# An antibody Fv against a GCN5-related N-acetyltransferase

Target, from Hyphomicrobiales, possibly one domain of the protein: MTDFQWVEKLAPEQYSEFHEFYSKEWWTSERTLDDVTHMLAHCDLLLFCLDAESRIAGFARVLTDFTFKAMVFDVIVSEKHRGQGLGQALVERILNQEKLKRVKSFELYCPERLVPFYEKLGFVKGTSSLLFNQR

Starting Fv: VH: QVQLVQSGAEVKKPGASVKVSCKASGYTFTKRNIHWVRQAPGQGLEWMGYIDGYSGYTKYHQNFKDRVTMTRDTSISTAYMELSRLRSDDTAVYYCARYLLLGGIPIGFGYWGQGTTVTVSS VL: DIVMSQSPSSLSASVGDRVTITCKSSQSLYSYRIDNAILAWYQQKPGKSPKLLIYWASNRASGVPDRFSGSGSGTDFTLTISSLQPEDFATYYCQQFLRGRTFGQGTKLEIK

Predicted structure:
Amino acid sequence: MTDFQWVEKLAPEQYSEFHEFYSKEWWTSERTLDDVTHMLAHCDLLLFCLDAESRIAGFARVLTDFTFKAMVFDVIVSEKHRGQGLGQALVERILNQEKLKRVKSFELYCPERLVPFYEKLGFVKGTSSLLFNQR
Amino acid sequence: QVQLVQSGAEVKKPGASVKVSCKASGYTFTKRNIHWVRQAPGQGLEWMGYIDGYSGYTKYHQNFKDRVTMTRDTSISTAYMELSRLRSDDTAVYYCARYLLLGGIPIGFGYWGQGTTVTVSS
Amino acid sequence: DIVMSQSPSSLSASVGDRVTITCKSSQSLYSYRIDNAILAWYQQKPGKSPKLLIYWASNRASGVPDRFSGSGSGTDFTLTISSLQPEDFATYYCQQFLRGRTFGQGTKLEIK
């Protein structure tokens, strides 16, 4: 029952495996290995879930000032491991991180259908608009 | 502005190979994947695979993985698709294409080469 | 692979007509990430490369005239041209990219 391992860092030899895992989602599918590697080097907190074979099963990343806000991005669970509560576990572990204890607000984007799921974790639906400047 | 310019038409015999080039301009070549899509006469579009412009990592559709090789030359911003052991049903127009992104998320193939006609006849 | 089926295979219509082209997928194309379907529509004129018209089922790509609209959800999608123009003579393709990338077989629109 304790066959998942939680880590905040990958060994360099795991980067290709991570890219394969990460790019299977339709919204990440055009992100290159170079860009993904750069992203991993510049996130304030990374969280990986490894299965019993030390294969990547889940991921989330955080951008934060460690004081006022933390943005949670890319909550991803491998298709093989879906339905086991790993998505909730990823978010809960982020919310309870000791290094984030000063953060006043945890924020994320989700579709309307998932609002009830995040409300059970203490999130409240906001009213702000999301604007883009595409480069 | 983004442009994908492909090599010219090819006529090949069954059993031969063909290598189509796709020269990219108007963006940083190594920051994007290049996809290959073909269209047989009177038929629809068929995705073949892609190559990462920087790393050279490839992903091929299962129908082509035994016969297709995709490469690139970053010094001239050019992607290549080589199809070996050609058959008459490989006669098609071959396109290179690049996704349009919105906020880093794909929305569809927004940039296409002009197409390269490959005719395989015995 | 997710199979994409279009209907009709071809149709003829007059300038000014409202035209509807349908596309059906073998599996749901819904993604909670955008609360919509991962589906695109393309226009291809004879001898030319495809042109992106609609993305995420219902969003017009930049520069696409307002007469083009996309709708649908789950497995059933439509492309509508509200007032057909002479330049709309083309073949239209739907494409999913939720899992892999597959195109419909196309719908040829001929103008009377």

The site includes target Trp26 and Trp27, the polar stretch from Glu30 to Asp35, and patches around Arg113 and Gln134. Initially, heavy-chain CDR3 and the light-chain loops surround the tryptophans, while heavy-chain Asn33, heavy-chain His35 and light-chain Arg101 make polar contacts with target Glu30. Numbering is sequential along each chain, rather than by an antibody scheme.

All structures and outcomes here are computed predictions, with no binding measured.

## The tryptophan pair and Glu30

Design 1 combines heavy-chain Pro106Asp with light-chain Tyr32Arg and Ile38Phe, and is predicted to perform far worse than the starting Fv, which remains the working design. Originally, the proline rests against target Trp26, Trp27 and Glu30, the tyrosine against Pro111 and Leu114, and the isoleucine against Trp26. The variant cannot be placed reliably, so its contacts are unknown. Repulsion between the new aspartate and target Glu30 is one possible cause.

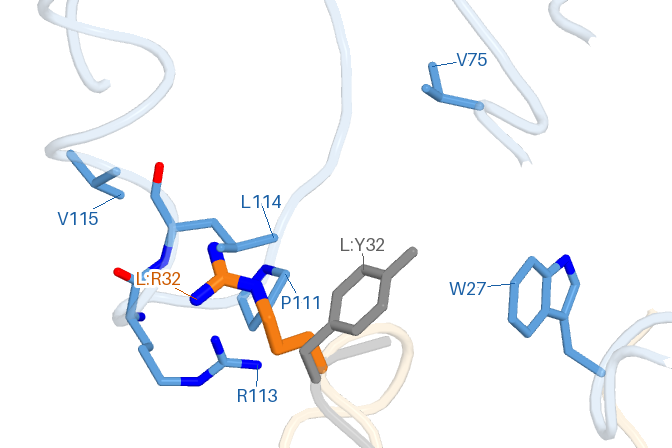
Light-chain Tyr32Arg, overlaid on the earlier pose near target Pro111, Arg113 and Leu114, with the old side chain gray, the new one orange and target residues blue. Throughout, dashed lines are the polar contacts of just the one model drawn; some don't hold up in repeat predictions, and the text doesn't count them.

Design 2 makes heavy-chain Tyr99Asn, and the modelled complex weakens. Both side chains lie against target Glu30, and asparagine even adds a hydrogen bond to it. That bond apparently cannot replace the aromatic ring's bulk.

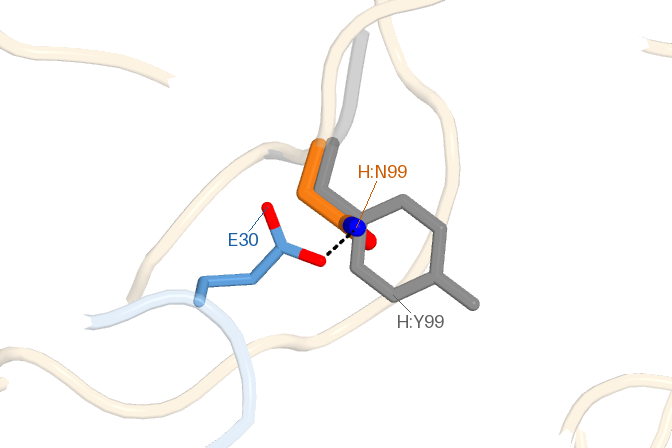
Heavy-chain Tyr99Asn beside target Glu30.

## Around Gln134, Trp26 and Arg113

Design 3 carries heavy-chain Gly103Lys with light-chain Tyr30Trp and Leu98Ile, which I read as a non-event for predicted binding. Lysine keeps the backbone hydrogen bond to target Gln134 and reaches Phe132. Tryptophan stays against target Arg113 without tyrosine's hydrogen bond, and isoleucine still meets Trp26. Ties like this are not carried forward.

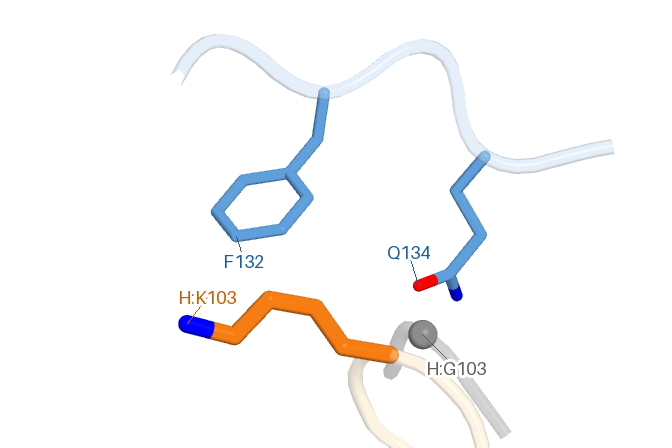
Heavy-chain Gly103Lys with target Phe132 and Gln134.

Design 4, light-chain Arg33Gln and Ile38Val, is predicted to perform on par with the working design. Glutamine retains arginine's contact with target Trp27 but leaves Trp26, which the smaller valine still reaches. Heavy-chain Gly103 loses its bond to target Gln134, with no evident net cost.

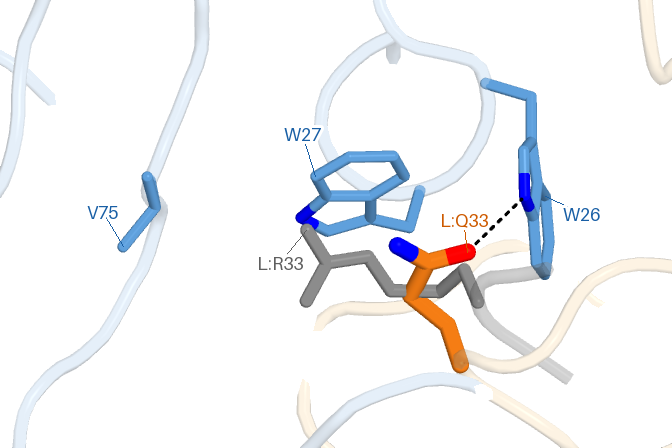
Light-chain Arg33Gln near target Trp26, Trp27 and Val75.

Design 5 pairs heavy-chain Lys31Ser and Tyr99Phe, and the modelled complex holds about as before. Serine, like lysine, only grazes target Thr32 and Asp35. Phenylalanine keeps a ring against target Glu30, suggesting that the tyrosine hydroxyl is dispensable.

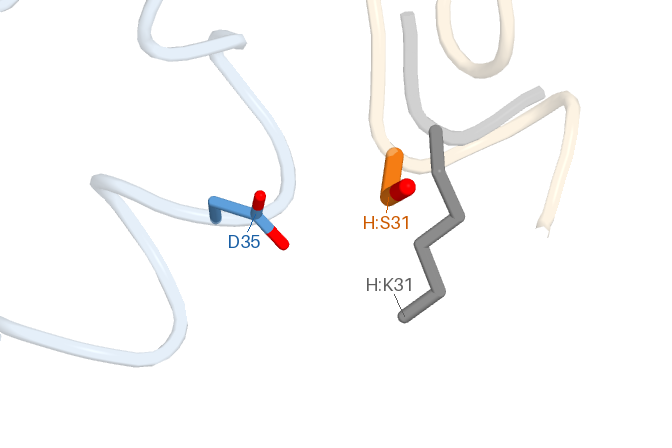
Heavy-chain Lys31Ser near target Asp35.

Design 6, light-chain Ile34Arg, looks neutral for predicted binding. Arginine preserves packing with target Trp26 and adds a backbone hydrogen bond to Arg113. Losses elsewhere may offset this, including the bond from light-chain Tyr30 to that same target arginine.

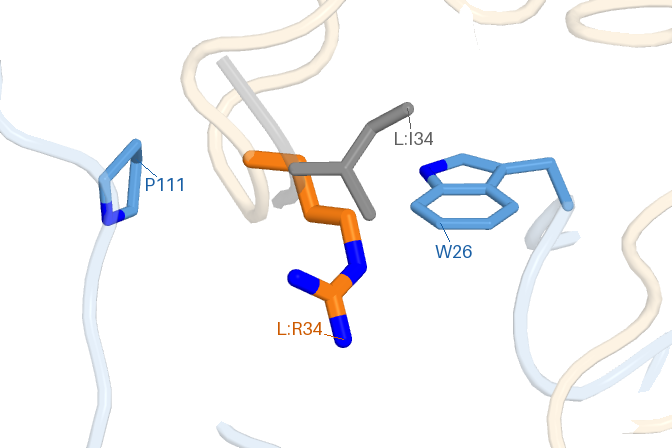
Light-chain Ile34Arg with target Trp26 and Pro111.

Design 7 combines heavy-chain Arg32Tyr and Tyr99Phe with light-chain Tyr32Asp, and is predicted to outperform the working design. Heavy-chain position 32 still only brushes target Thr32, and phenylalanine maintains the Glu30 contact. Where the light-chain tyrosine lay against target Pro111 and Leu114, aspartate meets Pro111 and forms a salt bridge with Arg113, which light-chain Tyr30 releases. The charge pairing is a plausible explanation, though it is not tested alone. All three mutations are kept.

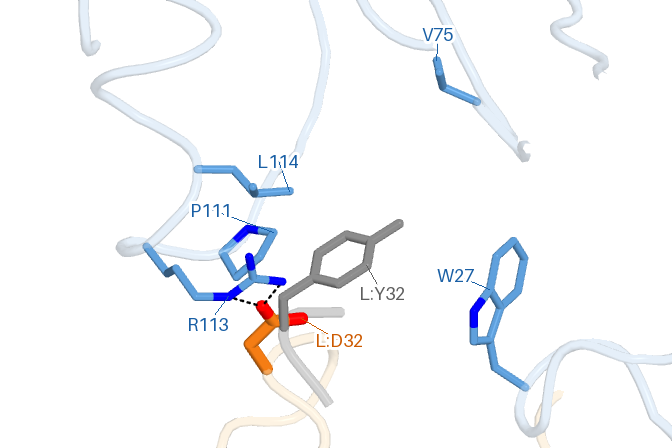
Light-chain Tyr32Asp among target Pro111, Arg113 and Leu114.

## The heavy-chain loops and the stretch from His19 to Asp35

Design 8 makes heavy-chain Asn33Tyr and Asp52Gly, and owing to the pair, the modelled complex strengthens. Asparagine's hydrogen bond to target Glu30 gives way to a ring lying along Glu30, Arg31 and Thr32, with hydrogen bonds to His19 and the Arg31 backbone. Glycine gives up aspartate's contacts with target Thr32 and Leu33, while heavy-chain Tyr54 and Ser55 gain hydrogen bonds to target Asp34. Removing the aspartate may make room for the ring or ease repulsion near this acidic stretch. Both mutations carry forward.

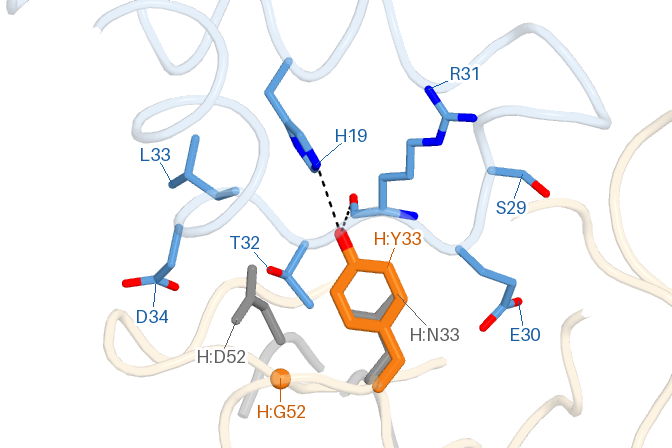
Heavy-chain Asn33Tyr and Asp52Gly with target His19 and Ser29 through Asp34.

Design 9, heavy-chain Gly52Arg with light-chain Trp56Ile, is to my eye a large loss for predicted binding. Beforehand, the glycine just skims target Asp34 and the tryptophan leans on Trp26. No trustworthy arrangement emerges afterward, so crowding by arginine and loss of aromatic packing are only guesses.

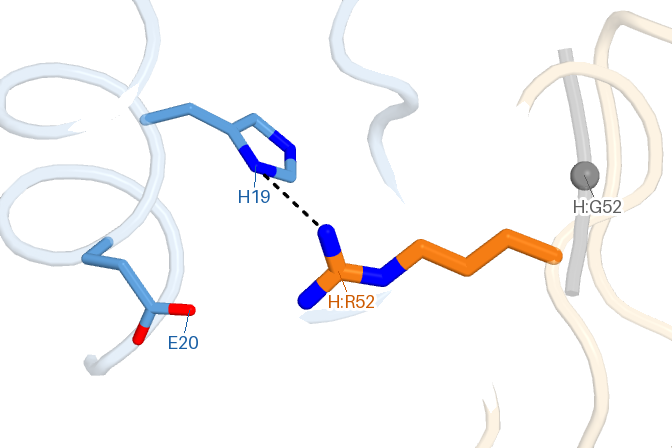
Heavy-chain Gly52Arg near target His19 and Glu20.

Design 10, heavy-chain Tyr32Glu and Pro106Gln, is predicted to fare far worse than the working design. Glutamate loses tyrosine's faint touch on target Thr32. Glutamine keeps target Trp27 but loses proline's contacts with Trp26 and Glu30. Heavy-chain Tyr33 also loses its bonds to target His19 and Arg31. Proline's rigid ring may organize this region, though the added negative charge could also hurt.

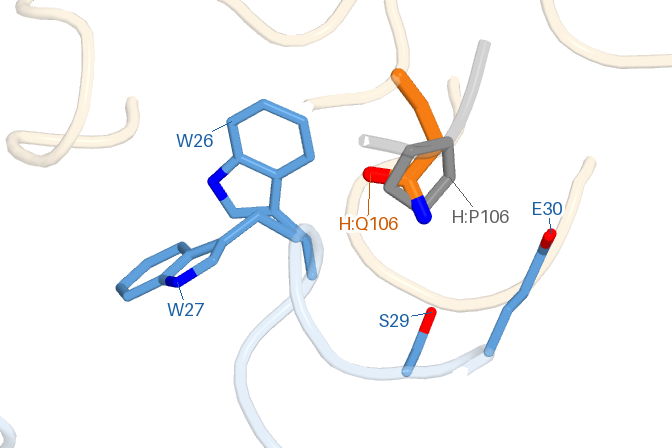
Heavy-chain Pro106Gln with target Trp26, Trp27 and Glu30.

Design 11 joins heavy-chain Tyr33Arg and His35Tyr to light-chain Phe97Thr, and the modelled complex weakens sharply. Arginine gains a salt bridge to target Glu30 but abandons His19, Arg31 and Thr32. The new tyrosine bonds to target Glu30 as histidine did, while threonine scarcely reaches Trp26, where phenylalanine packed. Extra charge pairing seems unable to repay the broader contacts lost.

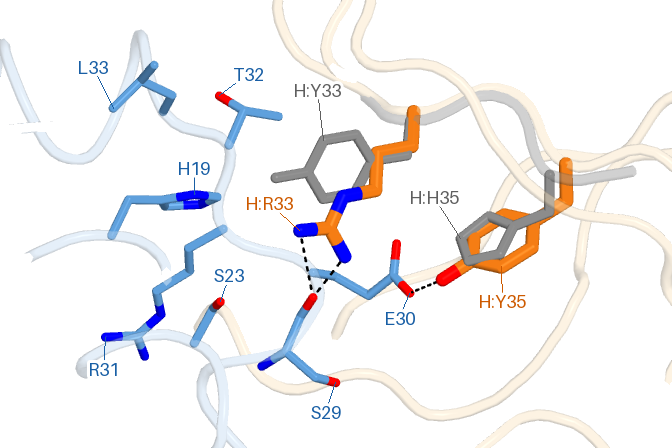
Heavy-chain Tyr33Arg and His35Tyr near target His19, Glu30, Arg31 and Thr32.

## The rim of Trp26 and the flanking patches

Design 12, light-chain Phe97Tyr, strikes me as making little difference to predicted binding. The ring goes from resting on target Trp26 to hardly touching it, suggesting that this particular contact matters little.

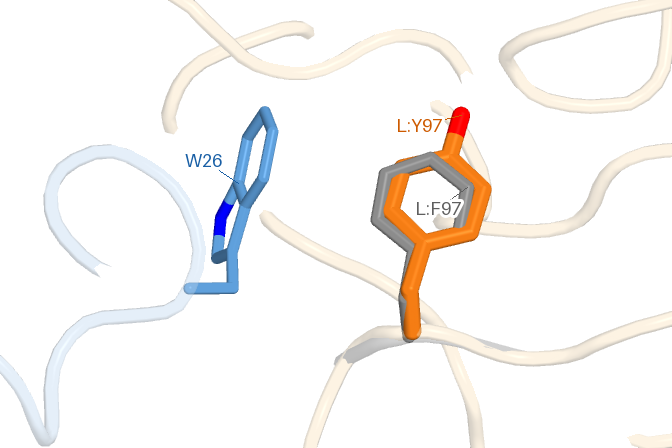
Light-chain Phe97Tyr beside target Trp26.

Design 13, heavy-chain Lys31Ser and Ile105Met, is predicted to perform better than the working design. The lysine, by now salt-bridged to target Asp35, yields to a hydrogen-bonding serine. Methionine covers target Trp26 and Trp27 as isoleucine did, and heavy-chain Leu102 gains contact with target Phe132. A flexible, unbranched side chain may fit the rings better, but the contacts do not settle the cause. Both mutations are kept.

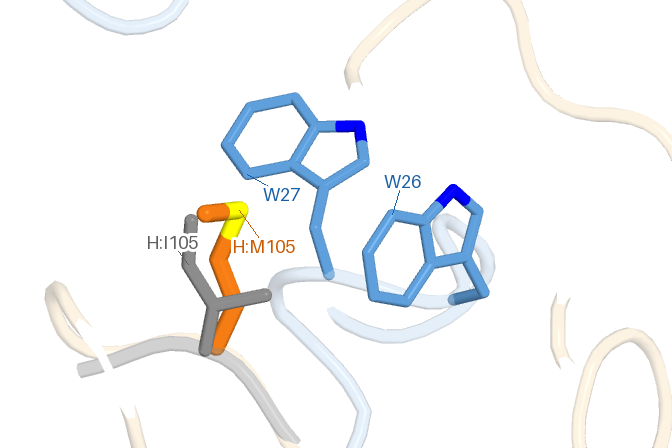
Heavy-chain Ile105Met with target Trp26 and Trp27.

Design 14 makes light-chain Ile38Val alone, and the modelled complex stays much as before. Either aliphatic side chain reaches target Trp26, consistent with design 4. Isoleucine stays.

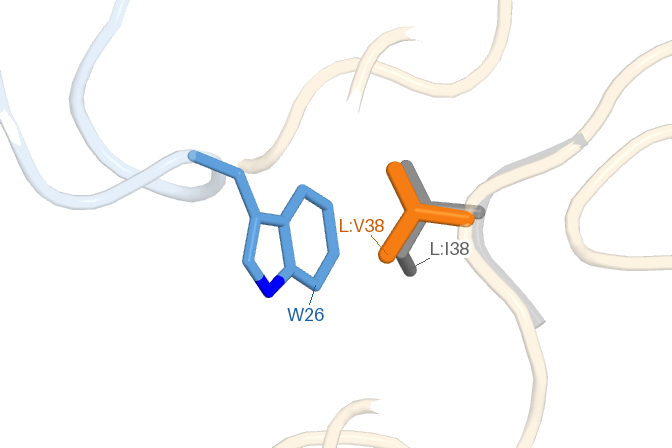
Light-chain Ile38Val beside target Trp26.

Design 15, light-chain Tyr30Leu, is as I see it a gain for predicted binding. The tyrosine has no lasting target contact at this stage, and leucine only grazes Arg113. Nearby, light-chain Ser31 gains a backbone hydrogen bond to target Arg113, and light-chain Asp32 and Asp35 settle against target Leu114 and Pro111, respectively. The smaller residue probably lets the loop seat more closely, and it joins the working design.

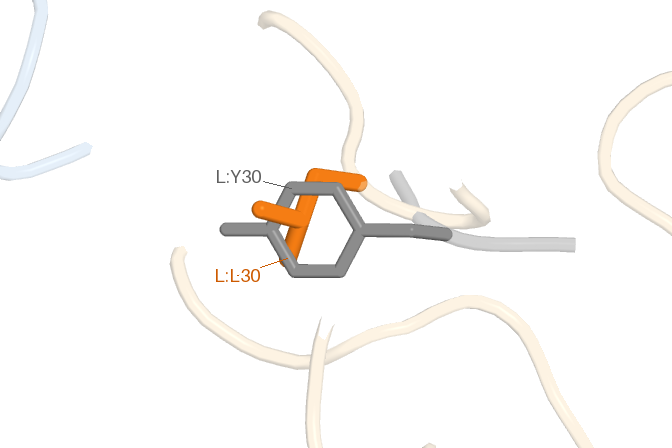
Light-chain Tyr30Leu, with no target residue near enough to draw.

Design 16 combines heavy-chain Leu102Trp and Met105Trp with light-chain Phe97Val, and is predicted to fall short of the working design. Heavy-chain Trp102 keeps target Phe132 and adds Gln134, while heavy-chain Trp105 still covers the target tryptophans. Valine largely leaves target Trp26, and heavy-chain Gly104 loses its backbone bond to target Gln134. The bulky rings may displace the loop, though no mutation is isolated.

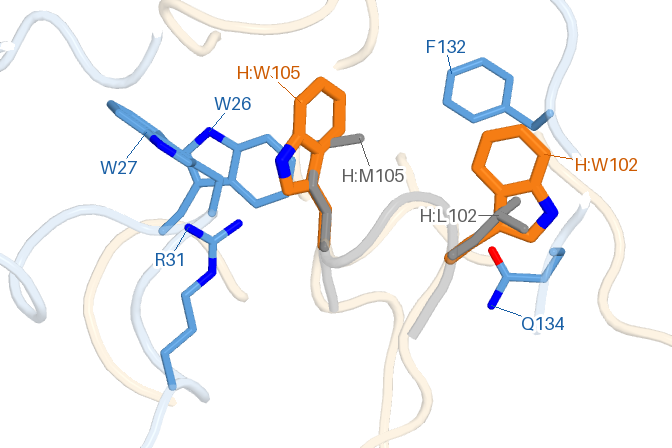
Heavy-chain Met105Trp and Leu102Trp with target Trp26, Trp27, Phe132 and Gln134.

## The whole interface

Design 15 is the best overall, predicted to be far better than the start, with a confidently modelled interface. It carries heavy-chain Lys31Ser, Arg32Tyr, Asn33Tyr, Asp52Gly, Tyr99Phe and Ile105Met, plus light-chain Tyr30Leu and Tyr32Asp.

Its sequence: VH: QVQLVQSGAEVKKPGASVKVSCKASGYTFTSYYIHWVRQAPGQGLEWMGYIGGYSGYTKYHQNFKDRVTMTRDTSISTAYMELSRLRSDDTAVYYCARFLLLGGMPIGFGYWGQGTTVTVSS VL: DIVMSQSPSSLSASVGDRVTITCKSSQSLLSDRIDNAILAWYQQKPGKSPKLLIYWASNRASGVPDRFSGSGSGTDFTLTISSLQPEDFATYYCQQFLRGRTFGQGTKLEIK

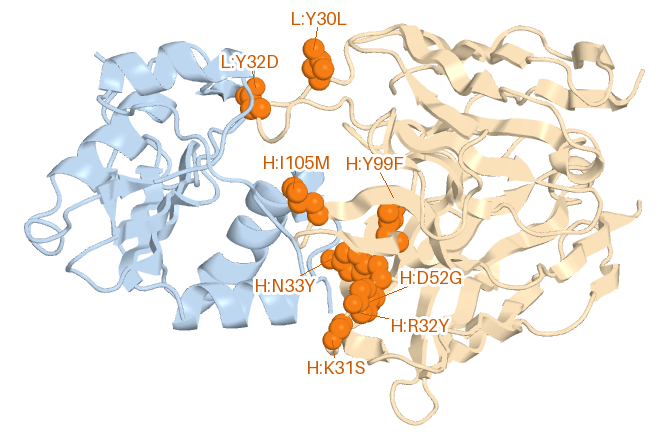
The final complex, with the target pale blue, the binder pale orange and side chains changed from the start as orange spheres.

The predictions favor a snug, largely nonpolar cover over target Trp26 and Trp27, built from heavy-chain Met105 and Pro106, light-chain Trp56 and an aliphatic residue at light-chain position 38. Around target Glu30, they favor an aromatic ring at heavy-chain position 99, alongside polar contacts from heavy-chain His35 and light-chain Arg101. Heavy-chain Tyr33 paired with Gly52 suits the surface spanning target His19 and Asp34. Near target Arg113, the favored arrangement is an acidic light-chain residue 32 with leucine at position 30.

They disfavor shrinking heavy-chain position 99 to asparagine. With less certainty, because these mutations come in combinations, they also argue against polar replacements for heavy-chain Pro106, arginine at heavy-chain positions 33 or 52, tryptophans at heavy-chain positions 102 and 105, and loss of the light-chain Trp56 ring.